# Mutating a minibinder against a DjlA N-terminal domain protein

The target is a co-chaperone DjlA N-terminal domain-containing protein from Bacteroidota.

Target sequence: MKYTFEKNTIMDALQRIYYAIGLLAYSVAKADGEIQKEEKERLQNILLEEFKNGYADTDISEIIFEILRKDKQNYETAYNWAINELKVCSHKLTPEIKLHLLAVMNKVAKAFPPVTYNEEVVMNKLETDIQKL

Starting binder sequence: KKKKEEEKEELEEEIEELEKIIAILEKIKNKLMDIIFELADLKDELDDDDDDDAKEIGQIILYLAEIVIKTHIIIKDLKKEIKRLEKRIEKLMQ

Predicted structure:
Amino acid sequence: MKYTFEKNTIMDALQRIYYAIGLLAYSVAKADGEIQKEEKERLQNILLEEFKNGYADTDISEIIFEILRKDKQNYETAYNWAINELKVCSHKLTPEIKLHLLAVMNKVAKAFPPVTYNEEVVMNKLETDIQKL
Amino acid sequence: KKKKEEEKEELEEEIEELEKIIAILEKIKNKLMDIIFELADLKDELDDDDDDDAKEIGQIILYLAEIVIKTHIIIKDLKKEIKRLEKRIEKLMQ
Repeated sequence: MKYTFEKNTIMDALQRIYYAIGLLAYSVAKADGEIQKEEKERLQNILLEEFKNGYADTDISEIIFEILRKDKQNYETAYNWAINELKVCSHKLTPEIKLHLLAVMNKVAKAFPPVTYNEEVVMNKLETDIQKL
Repeated sequence: KKKKEEEKEELEEEIEELEKIIAILEKIKNKLMDIIFELADLKDELDDDDDDDAKEIGQIILYLAEIVIKTHIIIKDLKKEIKRLEKRIEKLMQ
């Protein structure tokens, strides 16, 4: 068996999950239209609460979210990129992690009121796509 | 005693080298961010008739953003190593 160069030699599976969360948070926020400064702060608070005392690499999520916000990236492109990143680490996506990811994303969606039709479409698609991983 | 001072100096030198590397990486990260935002400005100058070109630039920005994230991770790891070395100096001087 030949040794395979790991695609994520610098970024481990958990760090890749945080990268995907940032992409998904951007996709959900952008589906509602213009992203306000207060929405970025709400994302930070949600991530800190869900990952206890900032133990996790939540700064990865925040960095990519801010880059995409300034870039005015297309929300469907950010979504597809996030799903592809989760596919790379699908072997680490236990049912528990999938549920936690969905719980975080539901909180993100609710943090950007009002919940729009586009936001509901994105969250429904996410539930389906995560089950397929 | 003299051996402890020599080891302390070696650890301090290692910390200084790591700090130099971190400074270089932070400059590289900042330059990558500048490039990303210049590409974002170029993307904004394209109208709907160049939709495919705007999508290509958006994908390039995502590739560069991943490099920014990887650079950020390396910087964090180097800062953790500096903390480990500082603790070794602290224990040595007890």

All structures and binding outcomes here are computed predictions, not measurements.

## Step 1: positions 44 and 74

We begin by mutating the binder from D to S at position 44 and I to E at position 74. D44 only grazes the target's K72, and I74 has no stable partner. The binder with both mutations is predicted to roughly match the starting design, which remains the parent sequence.

S44 makes no lasting contact, while E74 hydrogen-bonds to the target's Y3. That bond may be worth little if it merely replaces bonds to water.

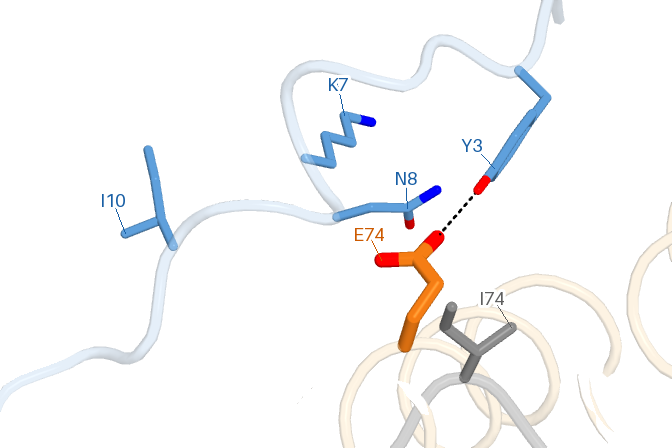
I to E at position 74, with the old side chain in gray, the new one in orange, and target residues Y3, K7, N8 and I10 in blue. Only one of the repeated predictions is pictured each time, with dashes for its possible hydrogen bonds; only those that persist from model to model count as bonds in the text.

## Step 2: positions 43, 44, 62 and 66

The mutations are K to R at position 43, D to W at 44, L to W at 62 and E to Y at 66. On the binder's first helix, K43 bonds to the backbone and carboxylate of target D71, and D44 brushes target K72. On the second, L62 rests against target L68 and W81, while E66 pairs with target R16 and lies against Y19, near E85.

Together they are expected to weaken the complex severely, and none is kept. No reliable binding pose emerges, so crowding by the larger side chains is only a guess.

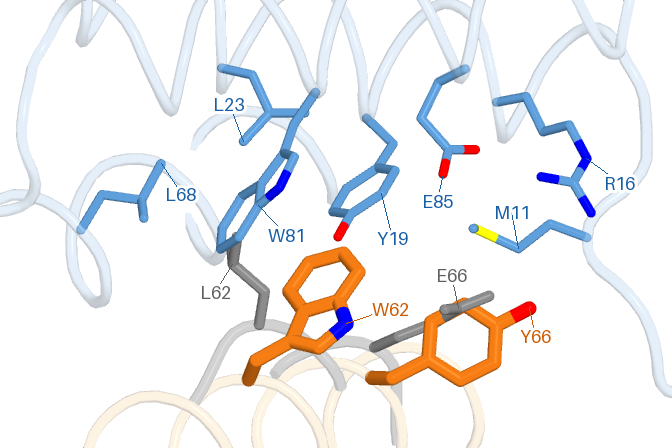
L to W at position 62 and E to Y at position 66, with target residues including R16, Y19, L68 and W81.

## Step 3: position 37

Next is F to D at position 37, where the binder's phenyl ring lies against target K70. The variant is predicted to bind more tightly and becomes the parent sequence.

D37 forms a salt bridge with that lysine. Pairing the charge probably gains more than the ring's packing provides, even with the target's acidic D71 close by.

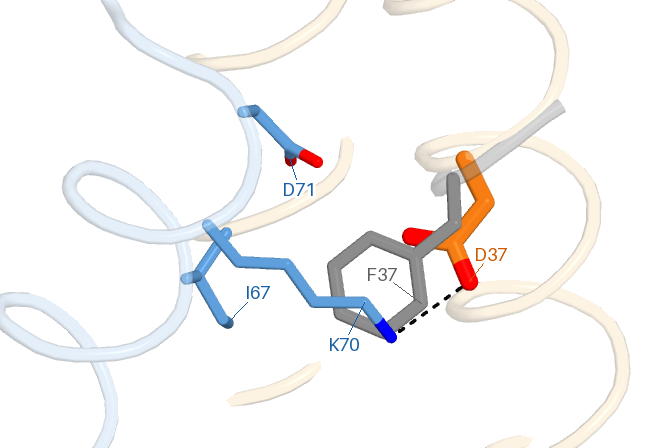
F to D at position 37, with target I67, K70 and D71.

## Step 4: position 66

Here E to Y at position 66 comes alone. The binder's glutamate touches target Y19 and sits near the like charge of target E85. The computed outcome is a loss of binding, so E66 stays.

The tyrosine contacts target M11 and Y19, and binder K70 gains a hydrogen bond to the backbone of target T9. These contacts look favorable and do not explain the loss. Possibly the glutamate's attraction to target R16, seen in the starting model, still matters.

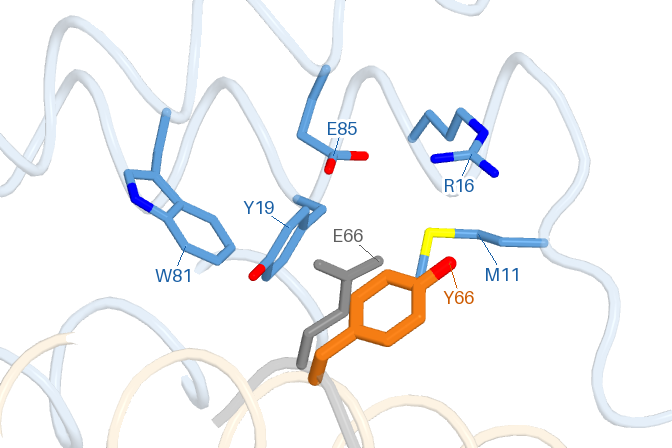
E to Y at position 66, with target M11, R16, Y19, W81 and E85.

## Step 5: positions 17, 37, 40 and 63

This step combines E to F at position 17, D to P at 37, A to G at 40 and Y to Q at 63. Binder E17 has no regular contact, D37 pairs with target K70, A40 meets target D71, and Y63 leans on target W81. In the prediction, the set hurts binding and is dropped.

F17 finds no partner, the salt bridge disappears, and P37, G40 and Q63 only skim the target. Proline and glycine may also destabilize the first helix.

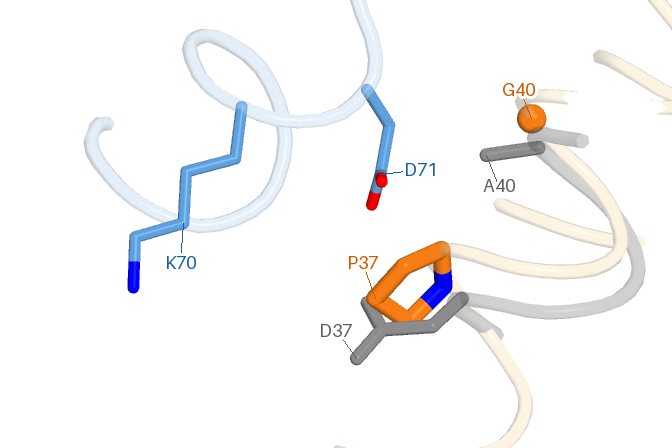
D to P at position 37 and A to G at position 40, with target K70 and D71.

## Step 6: position 43

The single mutation is K to R at position 43, whose lysine currently hydrogen-bonds to the backbone of target K72. Predicted affinity stays near that of the parent sequence, which keeps its lysine.

Arginine reaches the backbones of both target D71 and K72. Either long, basic side chain seems adequate here.

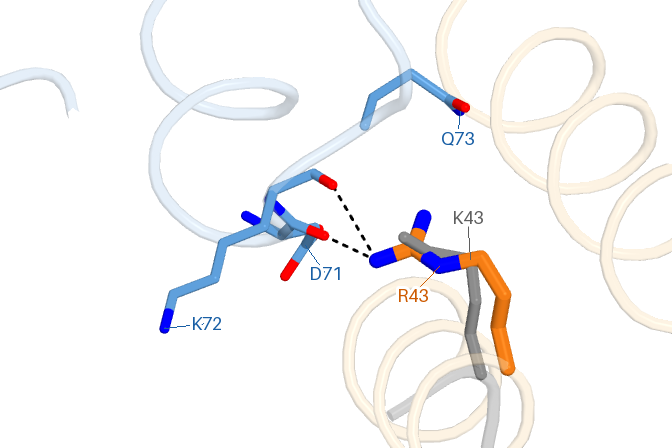
K to R at position 43, with target D71, K72 and Q73.

## Step 7: positions 58, 59, 69 and 77

Now we have G to S at position 58, Q to R at 59, I to V at 69 and D to N at 77. The binder's G58 backbone bonds to target Q73, Q59 grazes target T77 and W81, I69 nestles against target Y19, I60 and I63, and D77 has no stable partner. The modelled binder is about level with the parent sequence and does not replace it.

S58 preserves the backbone bond, V69 keeps target Y19 and I60, and R59 and N77 hold no contact. Binder A40 and K43 lose their contacts too. Valine appears tolerable at 69, although opposing effects could be cancelling.

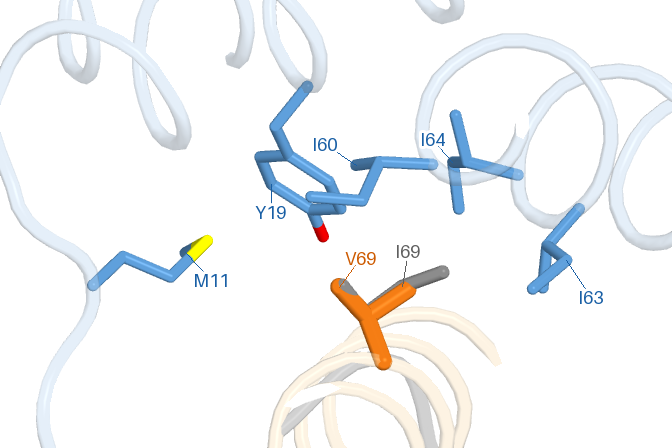
I to V at position 69, with target M11, Y19, I60, I63 and I64.

## Step 8: positions 40, 62, 65 and 69

The mutations are A to F at position 40, L to F at 62, A to S at 65 and I to G at 69. Binder A40 touches target D71, and L62 touches target L68, Q73, T77 and W81. Binder A65 sits against target I67, and I69 against target Y19, I60 and I63. We expect a much weaker complex from this variant, so the parent sequence stands.

The binder cannot be placed with confidence. Adding bulk at two positions while stripping the side chain from 69 plausibly spoils the fit.

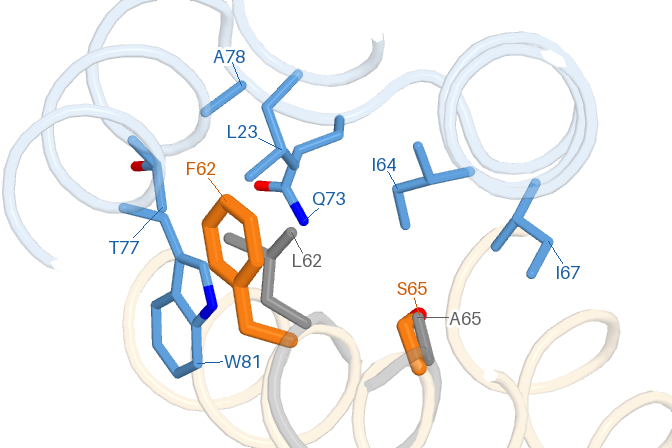
L to F at position 62 and A to S at position 65, overlaid on the earlier design's pose, with target residues including I64, I67, Q73 and W81.

## Step 9: positions 14, 18, 37 and 58

This variant carries E to L at position 14, L to R at 18, D to Y at 37 and G to R at 58. The first two have no persistent contact, while binder D37 pairs with target K70 and G58 bonds to target Q73. The complex is predicted to be less tight than that of the parent sequence, and the mutations are discarded.

L14 and R18 remain unengaged. Y37 and R58 trade polar bonds for packing against the same partners, binder K43 loses its backbone bond, and L62 lets go of target L68 and Q73. The missing salt bridge probably contributes, given step 3.

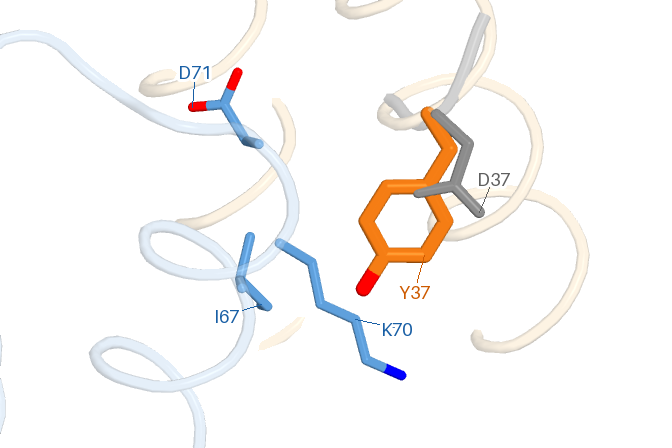
D to Y at position 37, with target I67, K70 and D71.

## Step 10: positions 63, 69, 76 and 78

Next come Y to F at position 63, I to A at 69, K to F at 76 and L to I at 78. Binder Y63 meets target W81, I69 covers target Y19, I60 and I63, and L78 has no stable contact. Binder K76 forms salt bridges with target D57 and D59 and bonds to the backbone of A56. The computed result is a large loss, and nothing carries forward.

F63 hardly reaches target W81, A69 contacts only target I64, F76 and I78 engage nothing, and binder K43 loses its backbone bond. Giving up both hydrophobic packing and charge pairing is the likely cost.

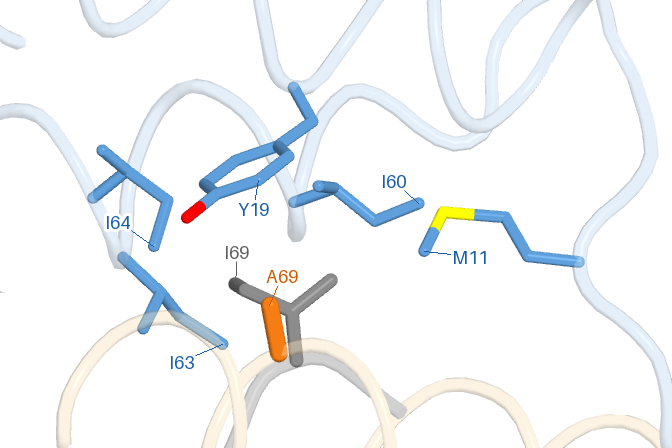
I to A at position 69, with target M11, Y19, I60, I63 and I64.

## Step 11: positions 61 and 78

The pair here is I to V at position 61 and L to F at position 78. Binder I61 lightly touches target D71 and Q73, and L78 has no regular partner. By the prediction, the pair helps binding, and it enters the parent sequence.

V61 settles against target D71, as does binder K43, while A40 loses that packing. F78 shows no consistent contact. The smaller valine may let the helices seat better, but we cannot separate the two mutations.

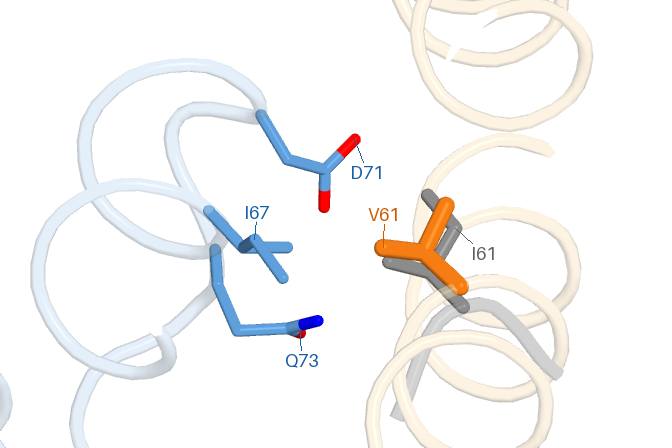
I to V at position 61, with target I67, D71 and Q73.

## Step 12: position 44

D to E at position 44 lengthens a binder side chain that just brushes target K72. Against the parent sequence, modelled affinity is essentially unchanged, and D44 stays.

E44 forms a salt bridge with that lysine, and binder A40 regains target D71. The bridge may only repay the cost of desolvating and ordering two flexible side chains.

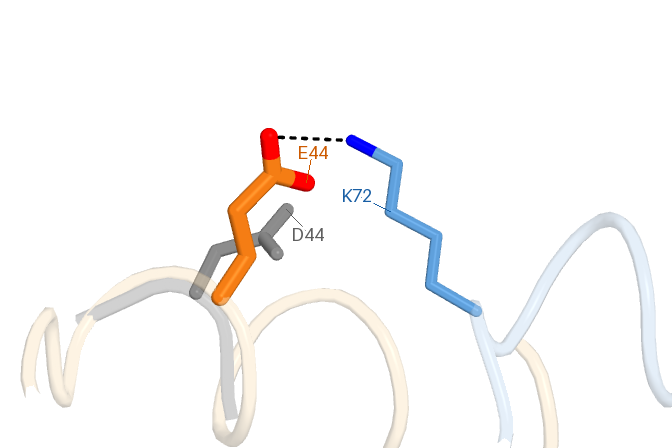
D to E at position 44, with target K72.

## Step 13: positions 40, 62, 65 and 69

This step makes A to L at position 40, L to F at 62, A to V at 65 and I to L at 69. Binder A40 grazes target K70 and D71, L62 contacts target L68, Q73 and W81, A65 meets target I67, and I69 meets target Y19, I60 and I63. The variant is predicted to fall far short of the parent sequence and is set aside.

There is no trustworthy pose to inspect. All four residues stay hydrophobic, so size and shape are the likelier problem.

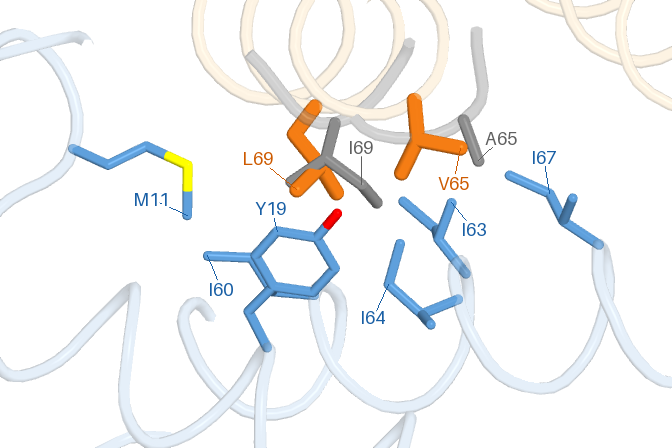
I to L at position 69 and A to V at position 65, with target residues including Y19, I60, I63 and I67.

## Step 14: position 73

I to L at position 73 alters a binder residue lying against target M11, Q15 and I60. The mutation is expected to weaken the complex, so isoleucine remains.

Leucine keeps target Q15 and I60 but loses M11. Binder K70 also comes away from target I10 and M11, and K43 stops packing against target D71. Since the two side chains are isomers, the position of the branch probably governs the fit.

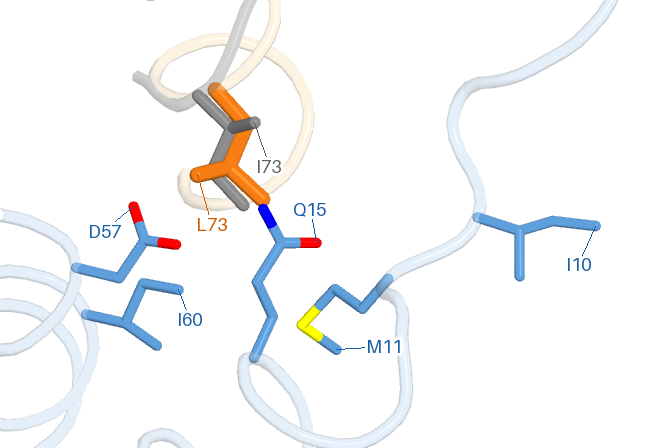
I to L at position 73, with target I10, M11, Q15, D57 and I60.

## Step 15: positions 37, 65, 72 and 76

The mutations are D to S at position 37, A to P at 65, H to Y at 72 and K to R at 76. Binder D37 pairs with target K70, and A65 touches target I67. Binder H72 hydrogen-bonds to target D59 and rests on I63, while binder K76 holds target A56 and D59. The complex is computed to be far less tight, leaving the parent sequence in place.

No dependable pose results. A proline within the second helix is an obvious suspect, but three polar contacts are altered along with it.

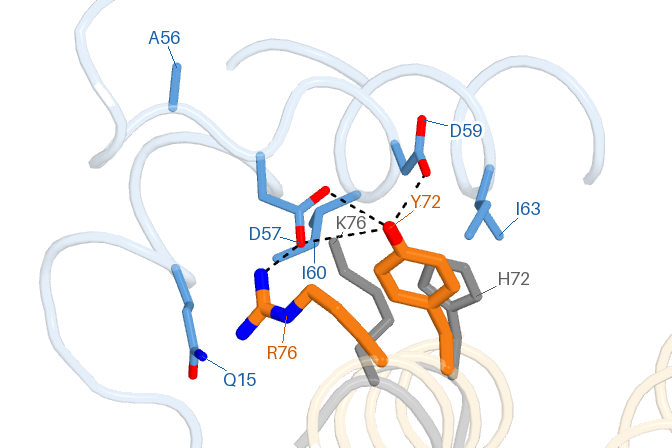
H to Y at position 72 and K to R at position 76, with target residues including A56, D57, D59 and I63.

## Step 16: positions 62, 66, 69 and 76

Here we have L to F at position 62, E to K at 66, I to F at 69 and K to Y at 76. Binder L62 contacts target L68, Q73 and W81, and E66 contacts target Y19. Binder I69 covers target Y19, I60 and I63, and K76 holds target A56 and D59. The predicted outcome is a heavy loss, and the set is rejected.

The binder's placement is uncertain. Three new rings may overfill this helical face, and the effect of reversing the charge at 66 cannot be read separately.

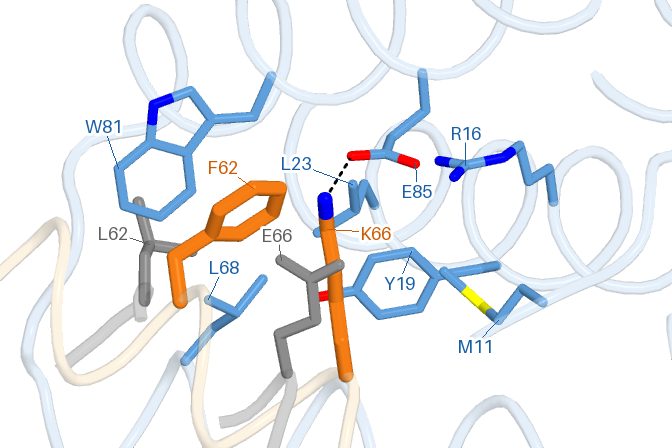
L to F at position 62 and E to K at position 66, with target residues including R16, Y19, L68, W81 and E85.

## Step 17: positions 37, 66, 70 and 76

This variant has D to Y at position 37, E to Y at 66, K to W at 70 and K to S at 76. Binder D37 and K76 form salt bridges with target K70 and D59, respectively. Binder E66 touches target Y19, and the binder's own K70 lies along target I10 and M11. In the model, the combination hurts binding and is not kept.

Y37 rests on target K70, Y66 contacts target M11 and Y19 and bonds to R16, and W70 retains the lysine's partners. S76 merely grazes target D57, while A40 regains target D71. The added packing apparently fails to offset the lost salt bridges, and Y66 is already unfavorable alone in step 4.

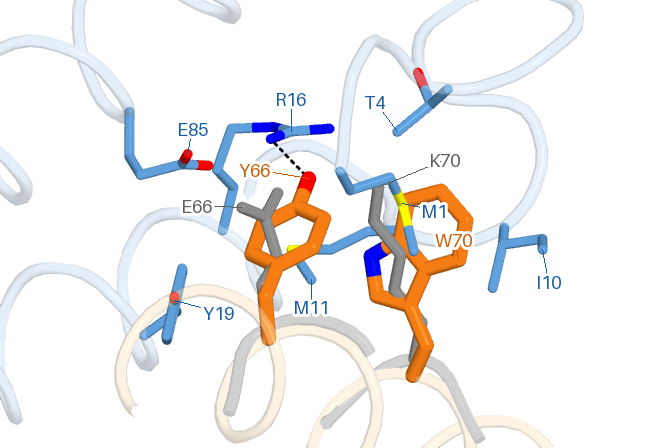
E to Y at position 66 and K to W at position 70, with target residues including I10, M11, R16 and Y19.

## Step 18: positions 29, 65, 69 and 81

The mutations are K to Y at position 29, A to G at 65, I to V at 69 and E to D at 81. Binder K29 and E81 have no lasting contacts, A65 meets target I67, and I69 meets target Y19, I60 and I63. Relative to the parent sequence, predicted affinity rises, and all four carry forward.

Y29 brushes target I63, G65 skims target I64 and I67, and D81 grazes target Y3. V69 keeps target Y19 and I60, and binder V68 now packs against target I67. Smaller side chains at 65 and 69 may let the helix approach more closely, though no single mutation can take the credit.

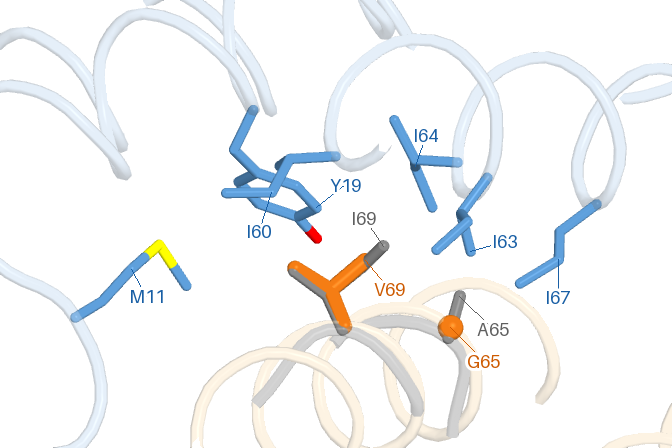
I to V at position 69 and A to G at position 65, with target residues including Y19, I60, I64 and I67.

## Step 19: positions 53 and 63

D to V at position 53 changes a binder residue with no stable partner, and Y to H at position 63 changes one lying against target W81. This binder is predicted to be on a par with the parent sequence, which is retained.

V53 stays unengaged and H63 still meets the tryptophan, suggesting that a smaller ring can serve there.

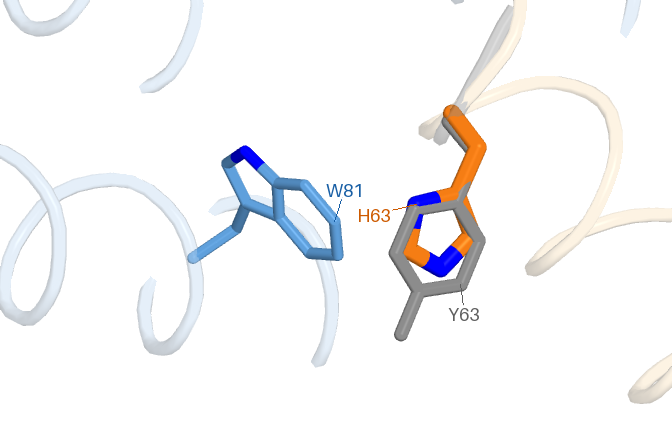
Y to H at position 63, with target W81.

## What the predictions favor

The best design comes from step 18 and is predicted to bind far better than the start, with a confidently modelled interface. It carries D37 from step 3, V61 and F78 from step 11, and Y29, G65, V69 and D81 from step 18.

Final binder sequence: KKKKEEEKEELEEEIEELEKIIAILEKIYNKLMDIIDELADLKDELDDDDDDDAKEIGQIVLYLGEIVVKTHIIIKDFKKDIKRLEKRIEKLMQ

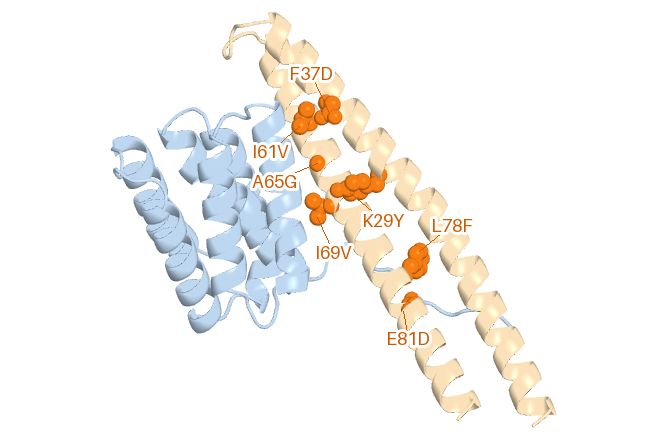
The whole final complex, with the target in pale blue, the binder in pale orange, and side chains that differ from the start as orange spheres.

The predictions favor modest side chains along the middle of the binder's second helix. V61 meets target D71, L62 meets target L68, Q73 and W81, and G65, V68 and V69 face the hydrophobic surface around target Y19, I60 and I67. At 73, against target M11, Q15 and I60, isoleucine is preferred to leucine. In the final model, binder M33 and I36 also cover target I67, while L18 and F78 reach target Y3 and F5.

Around this core, they favor complementary polar groups. The clearest case is aspartate at 37, opposite target K70. Binder K76, facing target D57 and D59, and H72, bonded to target D59, also look worth keeping, though neither is mutated alone. Glutamate is preferred to tyrosine at 66, whereas 43 accepts lysine or arginine and 44 accepts either acid.

They disfavor variants with aromatics at 62, residues larger than alanine at 65, alanine or glycine at 69, leucine or phenylalanine at 69, or proline in either helix, although all of that evidence comes from combined mutations. Above all, they argue against trading the salt bridges at 37 and 76 for extra bulk.